Editing a nanobody against ribosomal protein uL22c

The target was large ribosomal subunit protein uL22c from Nitzschia, possibly a single domain of it: MKKLKKSTFTIKYIKMSPYKLRRVANQLKNCSYKQALKILEFSSYRAAFPLWKTLNSFVSNIIYQQNIKVDNIFIEQIFINEGPKQKKFRIASRGRIHKILKSTSHITMTLKYNI

The starting nanobody, numbered sequentially along its chain, was: QVQLVETGGGSVQAGDSLTLSCAASERTFDLILMGWYRQVPGKEREPVAALYSVFRITNYADSVEGRFTISRDNAKNTMYLRMSSLKPEDTAVYYCAAITLRSFYELKQYWGQGTQVTVSS

The predicted pose of the binder on its target:
């Protein structure tokens, strides 16, 4: 009999606003790994790339730890939390330095799979 | 296409140290994970230690945590497993493994040939 397992993973400090990530991430809820890859491939939003990297890193962890096939992996939950603002400095007109705050985000996924 | 070659195995006494090396034949820019498994005859392979390139996170099996250290030298394209305080139950064939992105849809796992580690009482 196969056992159902869930694993929750978080990656912090992604250099993109939570709003931009959420618009793509919300499409991935309750998708299989393969369905999620198709959504990410055909998305025109820039947020698709960091989500693709993150998804594959979490899936790779499961493959390594559990020795399972990728077809058995489902995204049960995904959410984006706001991370700390990152300070950036830009040289403005006439040599002045302006501080710019860039958003960061934390991506959390719960992946469901059978062993 | 990627070939992994393990070296550094051998026979040692309990309490000794060994360092395993895993050299990759080609540079991989899409590397997601490198790690070590081990296998005792008659049992399934078990994970030992892994290094996640994208996030630079290490994971260890409970049985080896505190005793083993995984590291990588990107300039030499080589991963190391420093094993200290070895026990007879660490006796196994140790395999290097890598997971890379071959395409948008494909994760590919590669294995080395294995290197024997034997720890005597």
């Amino acid at each position: 009999m196969k056992k159902l397992k869930k694993s929750t993973f978080t990656i912090k400090y992604i250099k993109m606003s939570p709003y931009k990530l959420r618009r793509v991430a919300n499409q991935l809820k309750n998708c299989s790994y393969k369905q999620a890859l198709k959504i990410l491939e055909f998305s025109s939003y820039r947020a698709a790339f960091p989500l693709w990297k993150t998804l594959n890193s979490f899936v790779s962890n499961i493959i390594y730890q559990q020795n399972i096939k990728v077809d058995n992996i489902f995204i049960e939950q995904i959410f984006i939390n706001e991370g700390p603002k990152q300070k950036k400095f830009r040289i403005a007109s006439r040599g002045r330095i302006h501080k710019i705050l860039k958003s960061t985000s934390h991506i959390t996924m719960t992946l469901k799979y059978n062993i | 296409q990627v070939q992994l070659v393990e070296t550094g195995g051998g026979s040692v006494q309990a309490g000794d140290s060994l360092t395993l090396s895993c050299a990759a034949s080609e540079r991989t820019f899409d590397l997601i994970l490198m790690g070590w498994y081990r296998q005792v005859p008659g049992k399934e392979r078990e994970p030992v230690a892994a290094l996640y390139s994208v996030f630079r996170i290490t994971n260890y099996a409970d049985s080896v945590e505190g005793r083993f250290t995984i590291s990588r030298d990107n300039a030499k394209n080589t991963m190391y497993l420093r094993m200290s305080s070895l026990k007879p139950e660490d006796t196994a064939v140790y395999y290097c493994a890598a997971i890379t992105l071959r395409s948008f849809y494909e994760l590919k796992q590669y294995w080395g040939q294995g290197t024997q580690v034997t720890v005597s009482s």

All structures and binding changes came from computer predictions, not laboratory measurements.

The first mutant, Y105R+Q109I, weakened the modelled interaction. In the binder's CDR3, Tyr105 had rested against target Leu37, Lys38 and Glu41 and hydrogen-bonded to Glu41, while Gln109 only grazed target Ile63. The mutant had no reliable pose, and neither edit could be blamed individually. The starting sequence remained the working design.

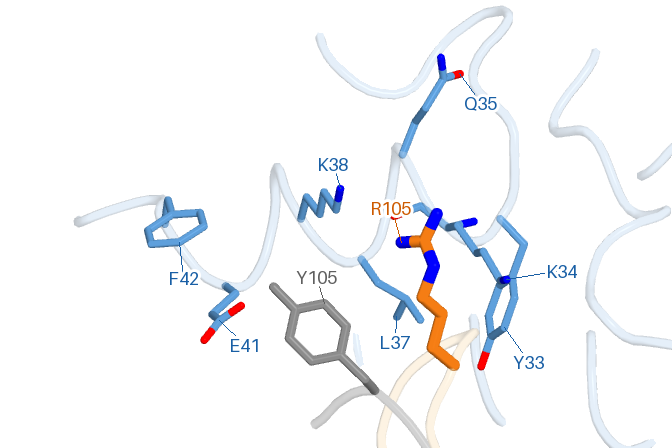
Y105R overlaid on the earlier design's pose near target Leu37, Lys38 and Glu41, with the old side chain gray, the new one orange and target residues blue. Here and below, any dashes link polar atoms that lie close in one sampled model; a bond that most other predictions lack is treated as absent in the text.

Y105N also made the modelled interaction weaker and was dropped. No dependable pose emerged, but asparagine probably lacked the reach and broad surface that let tyrosine pack and hydrogen-bond at once.

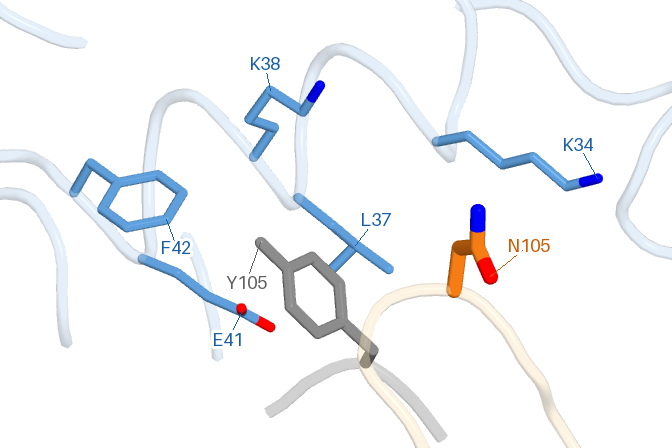
Y105N near target Leu37, Lys38 and Glu41.

With V54D, the modelled interaction weakened, so valine stayed. This CDR2 residue had packed against target Lys53. Aspartate might have paired with that lysine, but the mutant could not be placed confidently. Lysine has a long hydrocarbon stem, which may have suited a nonpolar neighbor better.

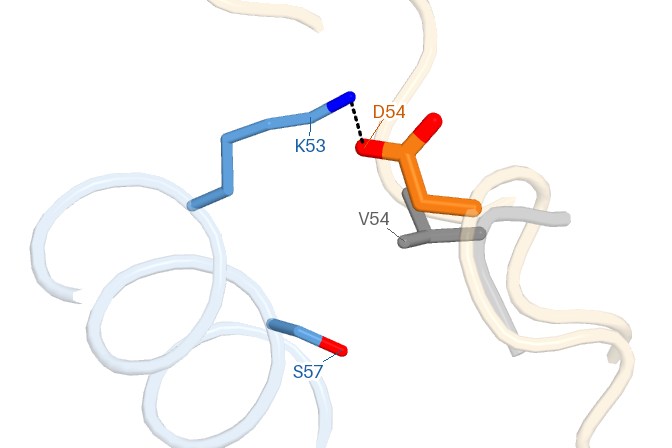
V54D beside target Lys53 and Ser57.

F104R strengthened the modelled interaction and entered the working design. In CDR3, Phe104 had contacted target Leu37, Leu40, Glu41 and Trp52. Arginine kept only Glu41, but formed a salt bridge with it. Elsewhere, binder Ile32, Pro47 and Ile99 gained packing against target Ser60, Gln65 and Tyr64, respectively. The charge pair and these additions plausibly outweighed the lost aromatic packing.

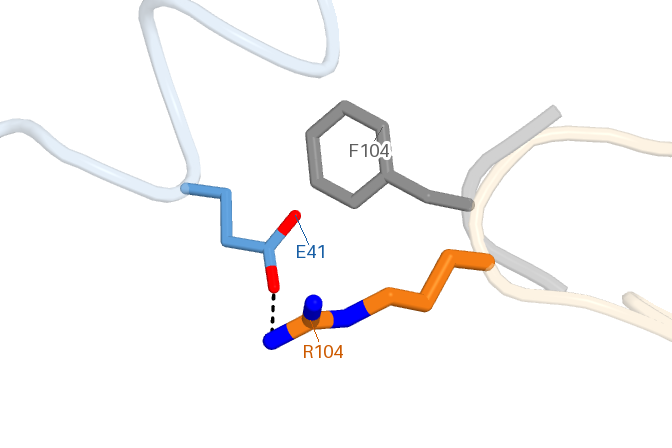
F104R at target Glu41, with the old binder overlaid on the new pose.

Y105E left the modelled interaction much weaker and was discarded. Tyrosine had been packing on target Leu37 and Lys38 and hydrogen-bonding to Glu41, and the mutant gave no trustworthy pose. Glutamate removed the ring and may also have been repelled by Glu41.

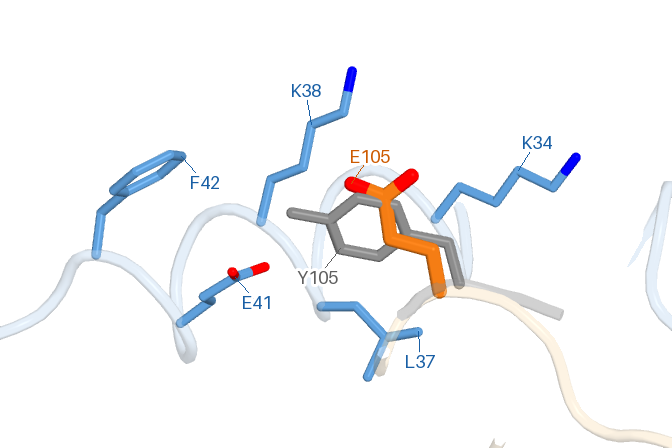
Y105E near target Leu37, Lys38 and Glu41.

After G35T, the modelled interaction was much weaker, and glycine was retained. Gly35, in CDR1, had just brushed target Tyr64, which several neighboring binder residues held. The mutant's pose was uncertain, but a branched side chain may have disturbed the fit around that ring.

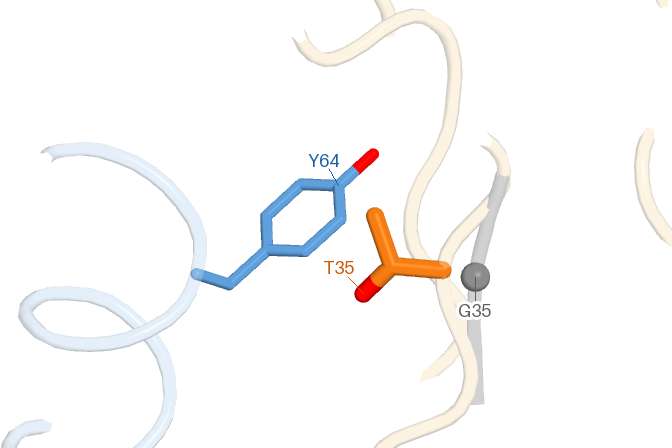
G35T beside target Tyr64, overlaid on the earlier design's pose.

K108E made the modelled interaction stronger and was carried forward. Neither lysine nor glutamate at this CDR3 position touched the target consistently, and binder Pro47 lost its packing on target Gln65, so contacts did not explain the gain. A less positive binder may simply have suited this lysine-rich target.

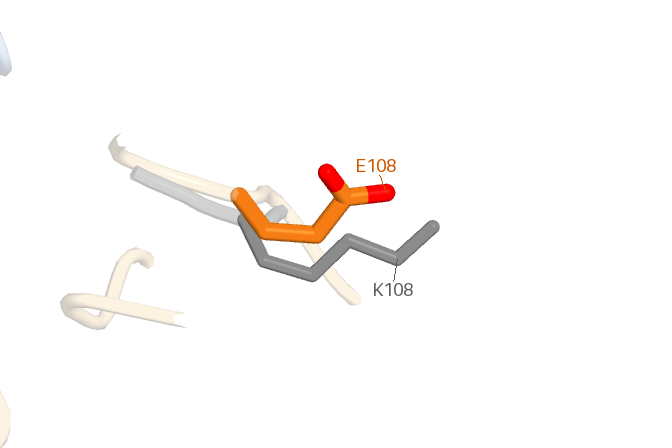
K108E, with no target residue close enough to be drawn.

Y105N, tried again on the updated working design, weakened the modelled interaction sharply and was rejected. Tyrosine's packing on target Leu37 and Lys38 and its bond to Glu41 again gave way to an unreliable pose, suggesting that the accepted edits had not made the ring dispensable.

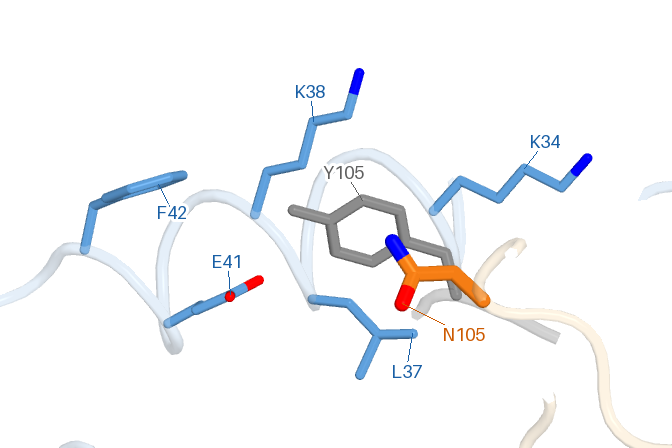
Y105N in the updated design, near target Leu37, Lys38 and Glu41.

V54F made the modelled interaction much stronger and joined the working design. Where valine had reached only target Lys53, phenylalanine packed against Trp52 as well, although binder Ile32 lost contact with target Ser60. Together with the aspartate result, this suggested a preference for a large nonpolar surface that could span the lysine stem and the tryptophan ring.

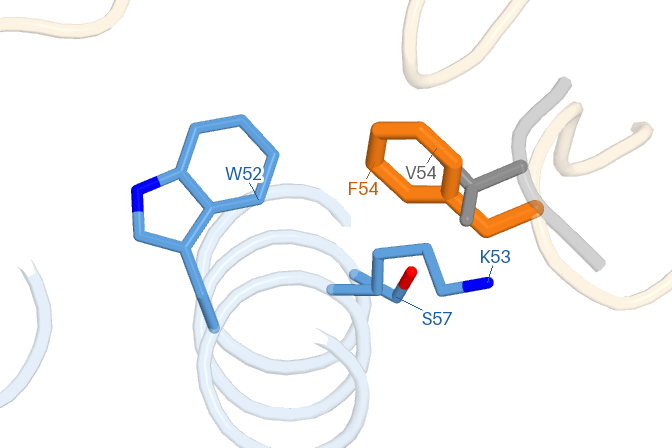
V54F beside target Trp52, Lys53 and Ser57.

F55Y left the modelled interaction essentially unchanged and was not adopted. In CDR2, Phe55 had packed against target Ile11, Ile14, Lys53, Thr54 and Ser57. Tyrosine kept all but Ser57 and added hydrogen bonds to Thr54 and the backbone of Pro50. Such bonds replace ones made with water, which may explain why they brought no net benefit.

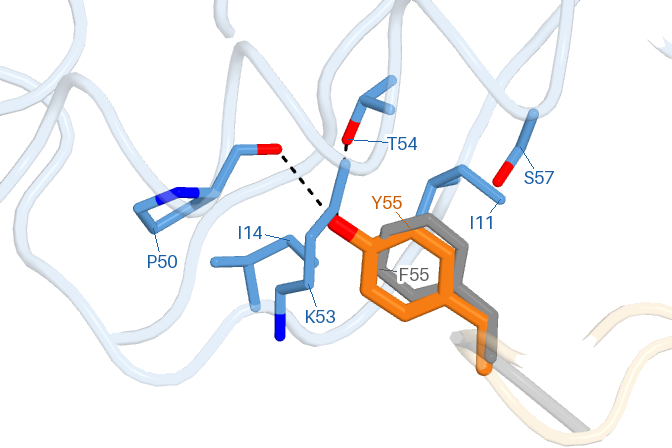
F55Y among target Ile11, Ile14, Pro50, Lys53, Thr54 and Ser57.

The modelled interaction weakened with R104Y, so arginine stayed. Its packing and salt bridge with target Glu41 disappeared, and tyrosine found no consistent partner. Binder Tyr105 also lost a contact with target Lys34. As with the original phenylalanine, an aromatic ring seemed to serve this position less well than arginine.

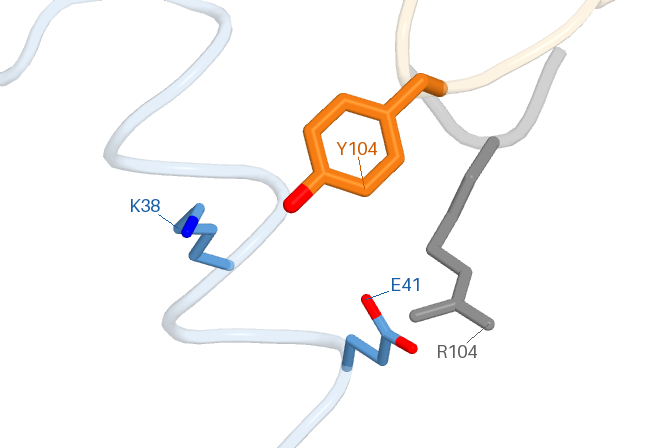
R104Y near target Lys38 and Glu41.

G35T+E108Y gave a weaker modelled interaction, and both edits were dropped. Thr35 packed on target Tyr64, and binder Asn59 gained a hydrogen bond to target Gln65. However, binder Trp36 lost its backbone hydrogen bond to Tyr64, Ile99 lost its packing on that residue, and Phe55 lost target Ile14. Tyr108, like glutamate, made no lasting contact. Threonine may have displaced more useful contacts than it supplied, consistent with G35T alone, though removing the negative charge could also have contributed.

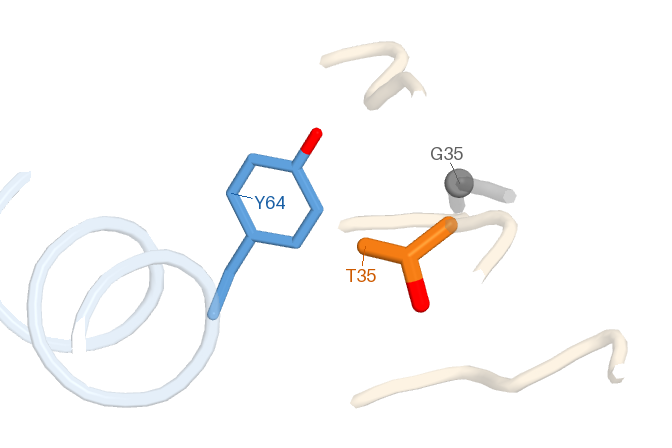
G35T beside target Tyr64.

With L33R, the modelled interaction became much weaker, and leucine was kept. Leu33, in CDR1, had packed against target Ser60 and Tyr64. The mutant bound in a different predicted pose, with arginine against target Trp52 and salt-bridged to Glu41. That charge pair evidently did not compensate for giving up the original arrangement.

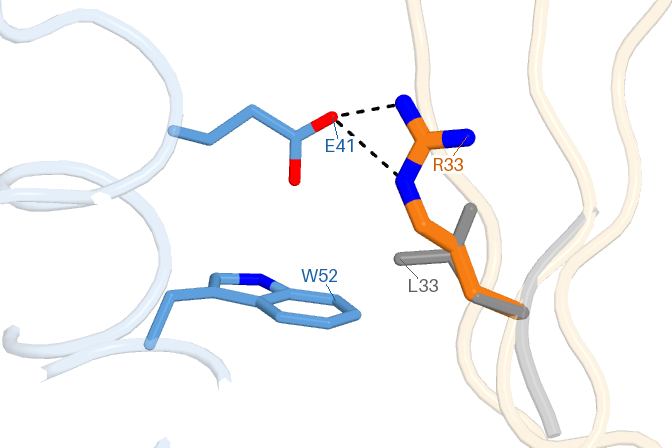
L33R near target Glu41 and Trp52, with the old binder overlaid on the new pose.

Y52F made no appreciable difference to the modelled interaction, and the working design stayed as it was. The binder's Tyr52, in CDR2, had packed on target Ser57 and Asn61 and hydrogen-bonded to Asn61. Phenylalanine preserved the packing without the bond, implying that the hydroxyl contributed little.

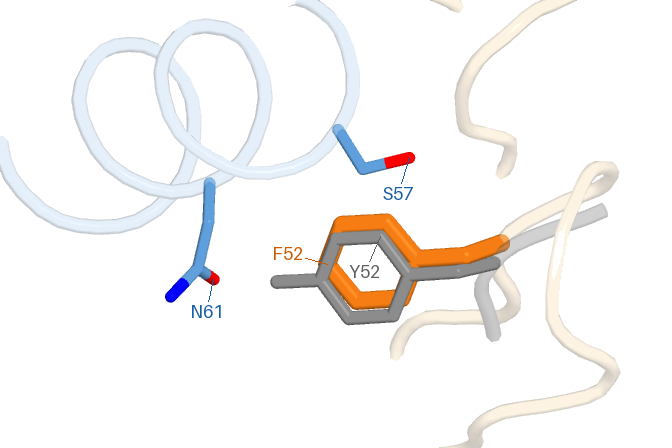
Y52F beside target Ser57 and Asn61.

Y52L+S53V strengthened the modelled interaction, and both edits were carried forward. Leu52 still packed on target Ser57 but no longer engaged Asn61. Neither serine nor valine at binder position 53 made a persistent contact, and binder Tyr105 lost target Lys34. These contacts did not account for the improvement, and neither edit was tested alone.

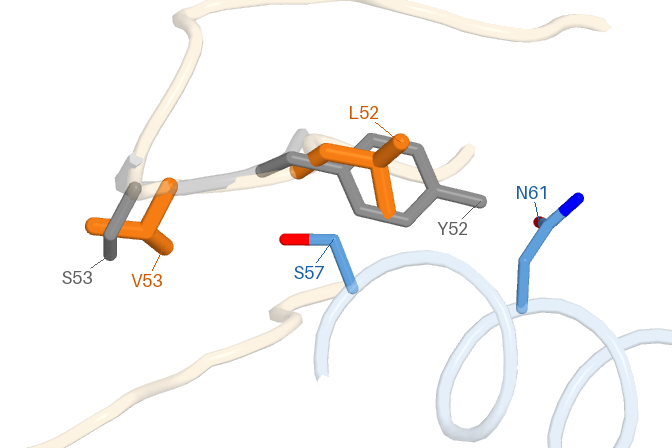
Y52L+S53V near target Ser57 and Asn61.

L52A weakened the modelled interaction, so leucine remained. Alanine scarcely reached target Ser57, and binder Phe55 lost its contact with that serine too, although Ile32 regained target Ser60. Position 52 apparently needed enough bulk to cover Ser57, as tyrosine, phenylalanine and leucine all had.

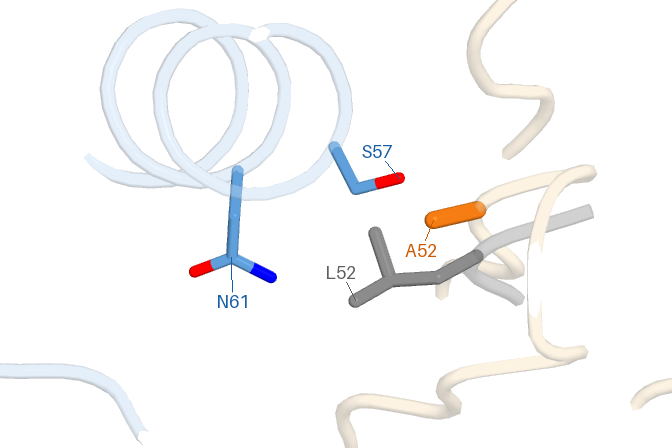
L52A beside target Ser57 and Asn61.

With R104P+Q109L, the modelled interaction held about level, and neither edit was kept. Proline gave up the salt bridge to target Glu41 and only skimmed Leu37. Leu109 packed on target Ile63, which glutamine had merely brushed, and binder Pro47 regained target Gln65. New packing may have offset the lost charge pair, or proline may have favored a useful loop shape. In either case, the salt bridge was not indispensable in this combination.

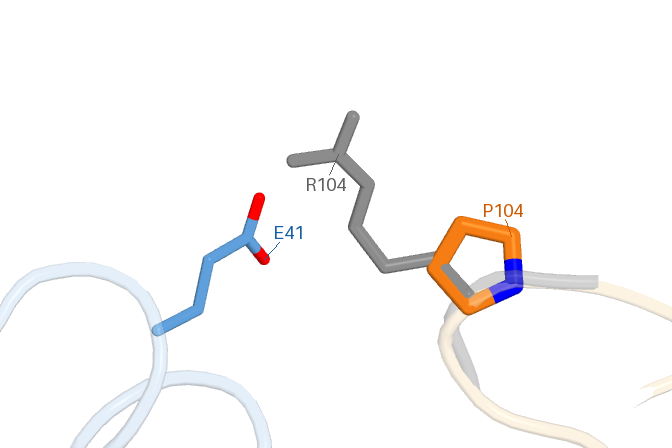
R104P near target Glu41.

The best design carried Y52L+S53V+V54F+F104R+K108E. Its modelled interaction was much stronger than the starting nanobody's, and its interface was predicted with confidence: QVQLVETGGGSVQAGDSLTLSCAASERTFDLILMGWYRQVPGKEREPVAALLVFFRITNYADSVEGRFTISRDNAKNTMYLRMSSLKPEDTAVYYCAAITLRSRYELEQYWGQGTQVTVSS

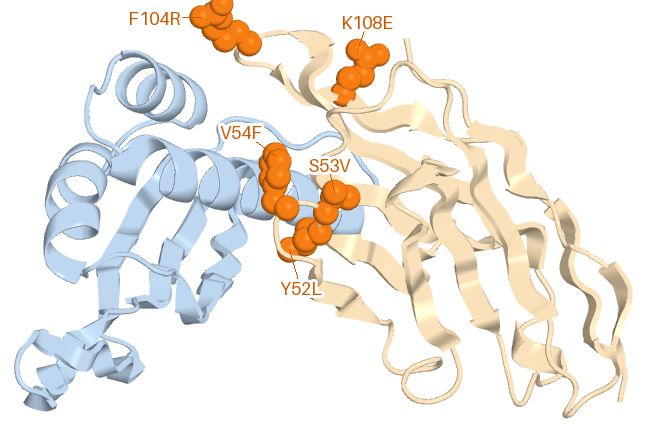
The whole final complex, with the target pale blue, the binder pale orange and side chains that differ from the start shown as orange spheres.

The predictions favored a binder that covered the target's helical surface and enclosed its Tyr64. Binder Leu33, Tyr37, Pro47, Ala50 and Ile99 packed around that ring, while the backbones of framework Trp36, Val48 and Ala49 hydrogen-bonded to it. A nonpolar residue at 33 and glycine at 35 suited this arrangement.

In CDR2, they favored nonpolar bulk: leucine at 52, alongside valine at 53, to cover target Ser57; phenylalanine at 54 against target Trp52 and Lys53; and an aromatic ring at 55 reaching target Ile11 and Thr54. In CDR3, they favored Tyr105 across target Leu37, Lys38 and Glu41, Arg104 as a helpful but replaceable partner for Glu41, and glutamate over lysine at 108, away from direct contact.

The edits to avoid, on these predictions, were replacing Tyr105, putting arginine at 33, threonine at 35, aspartate at 54 or tyrosine at 104, and shrinking position 52 to alanine. An added hydrogen bond or salt bridge did not by itself guarantee stronger predicted binding.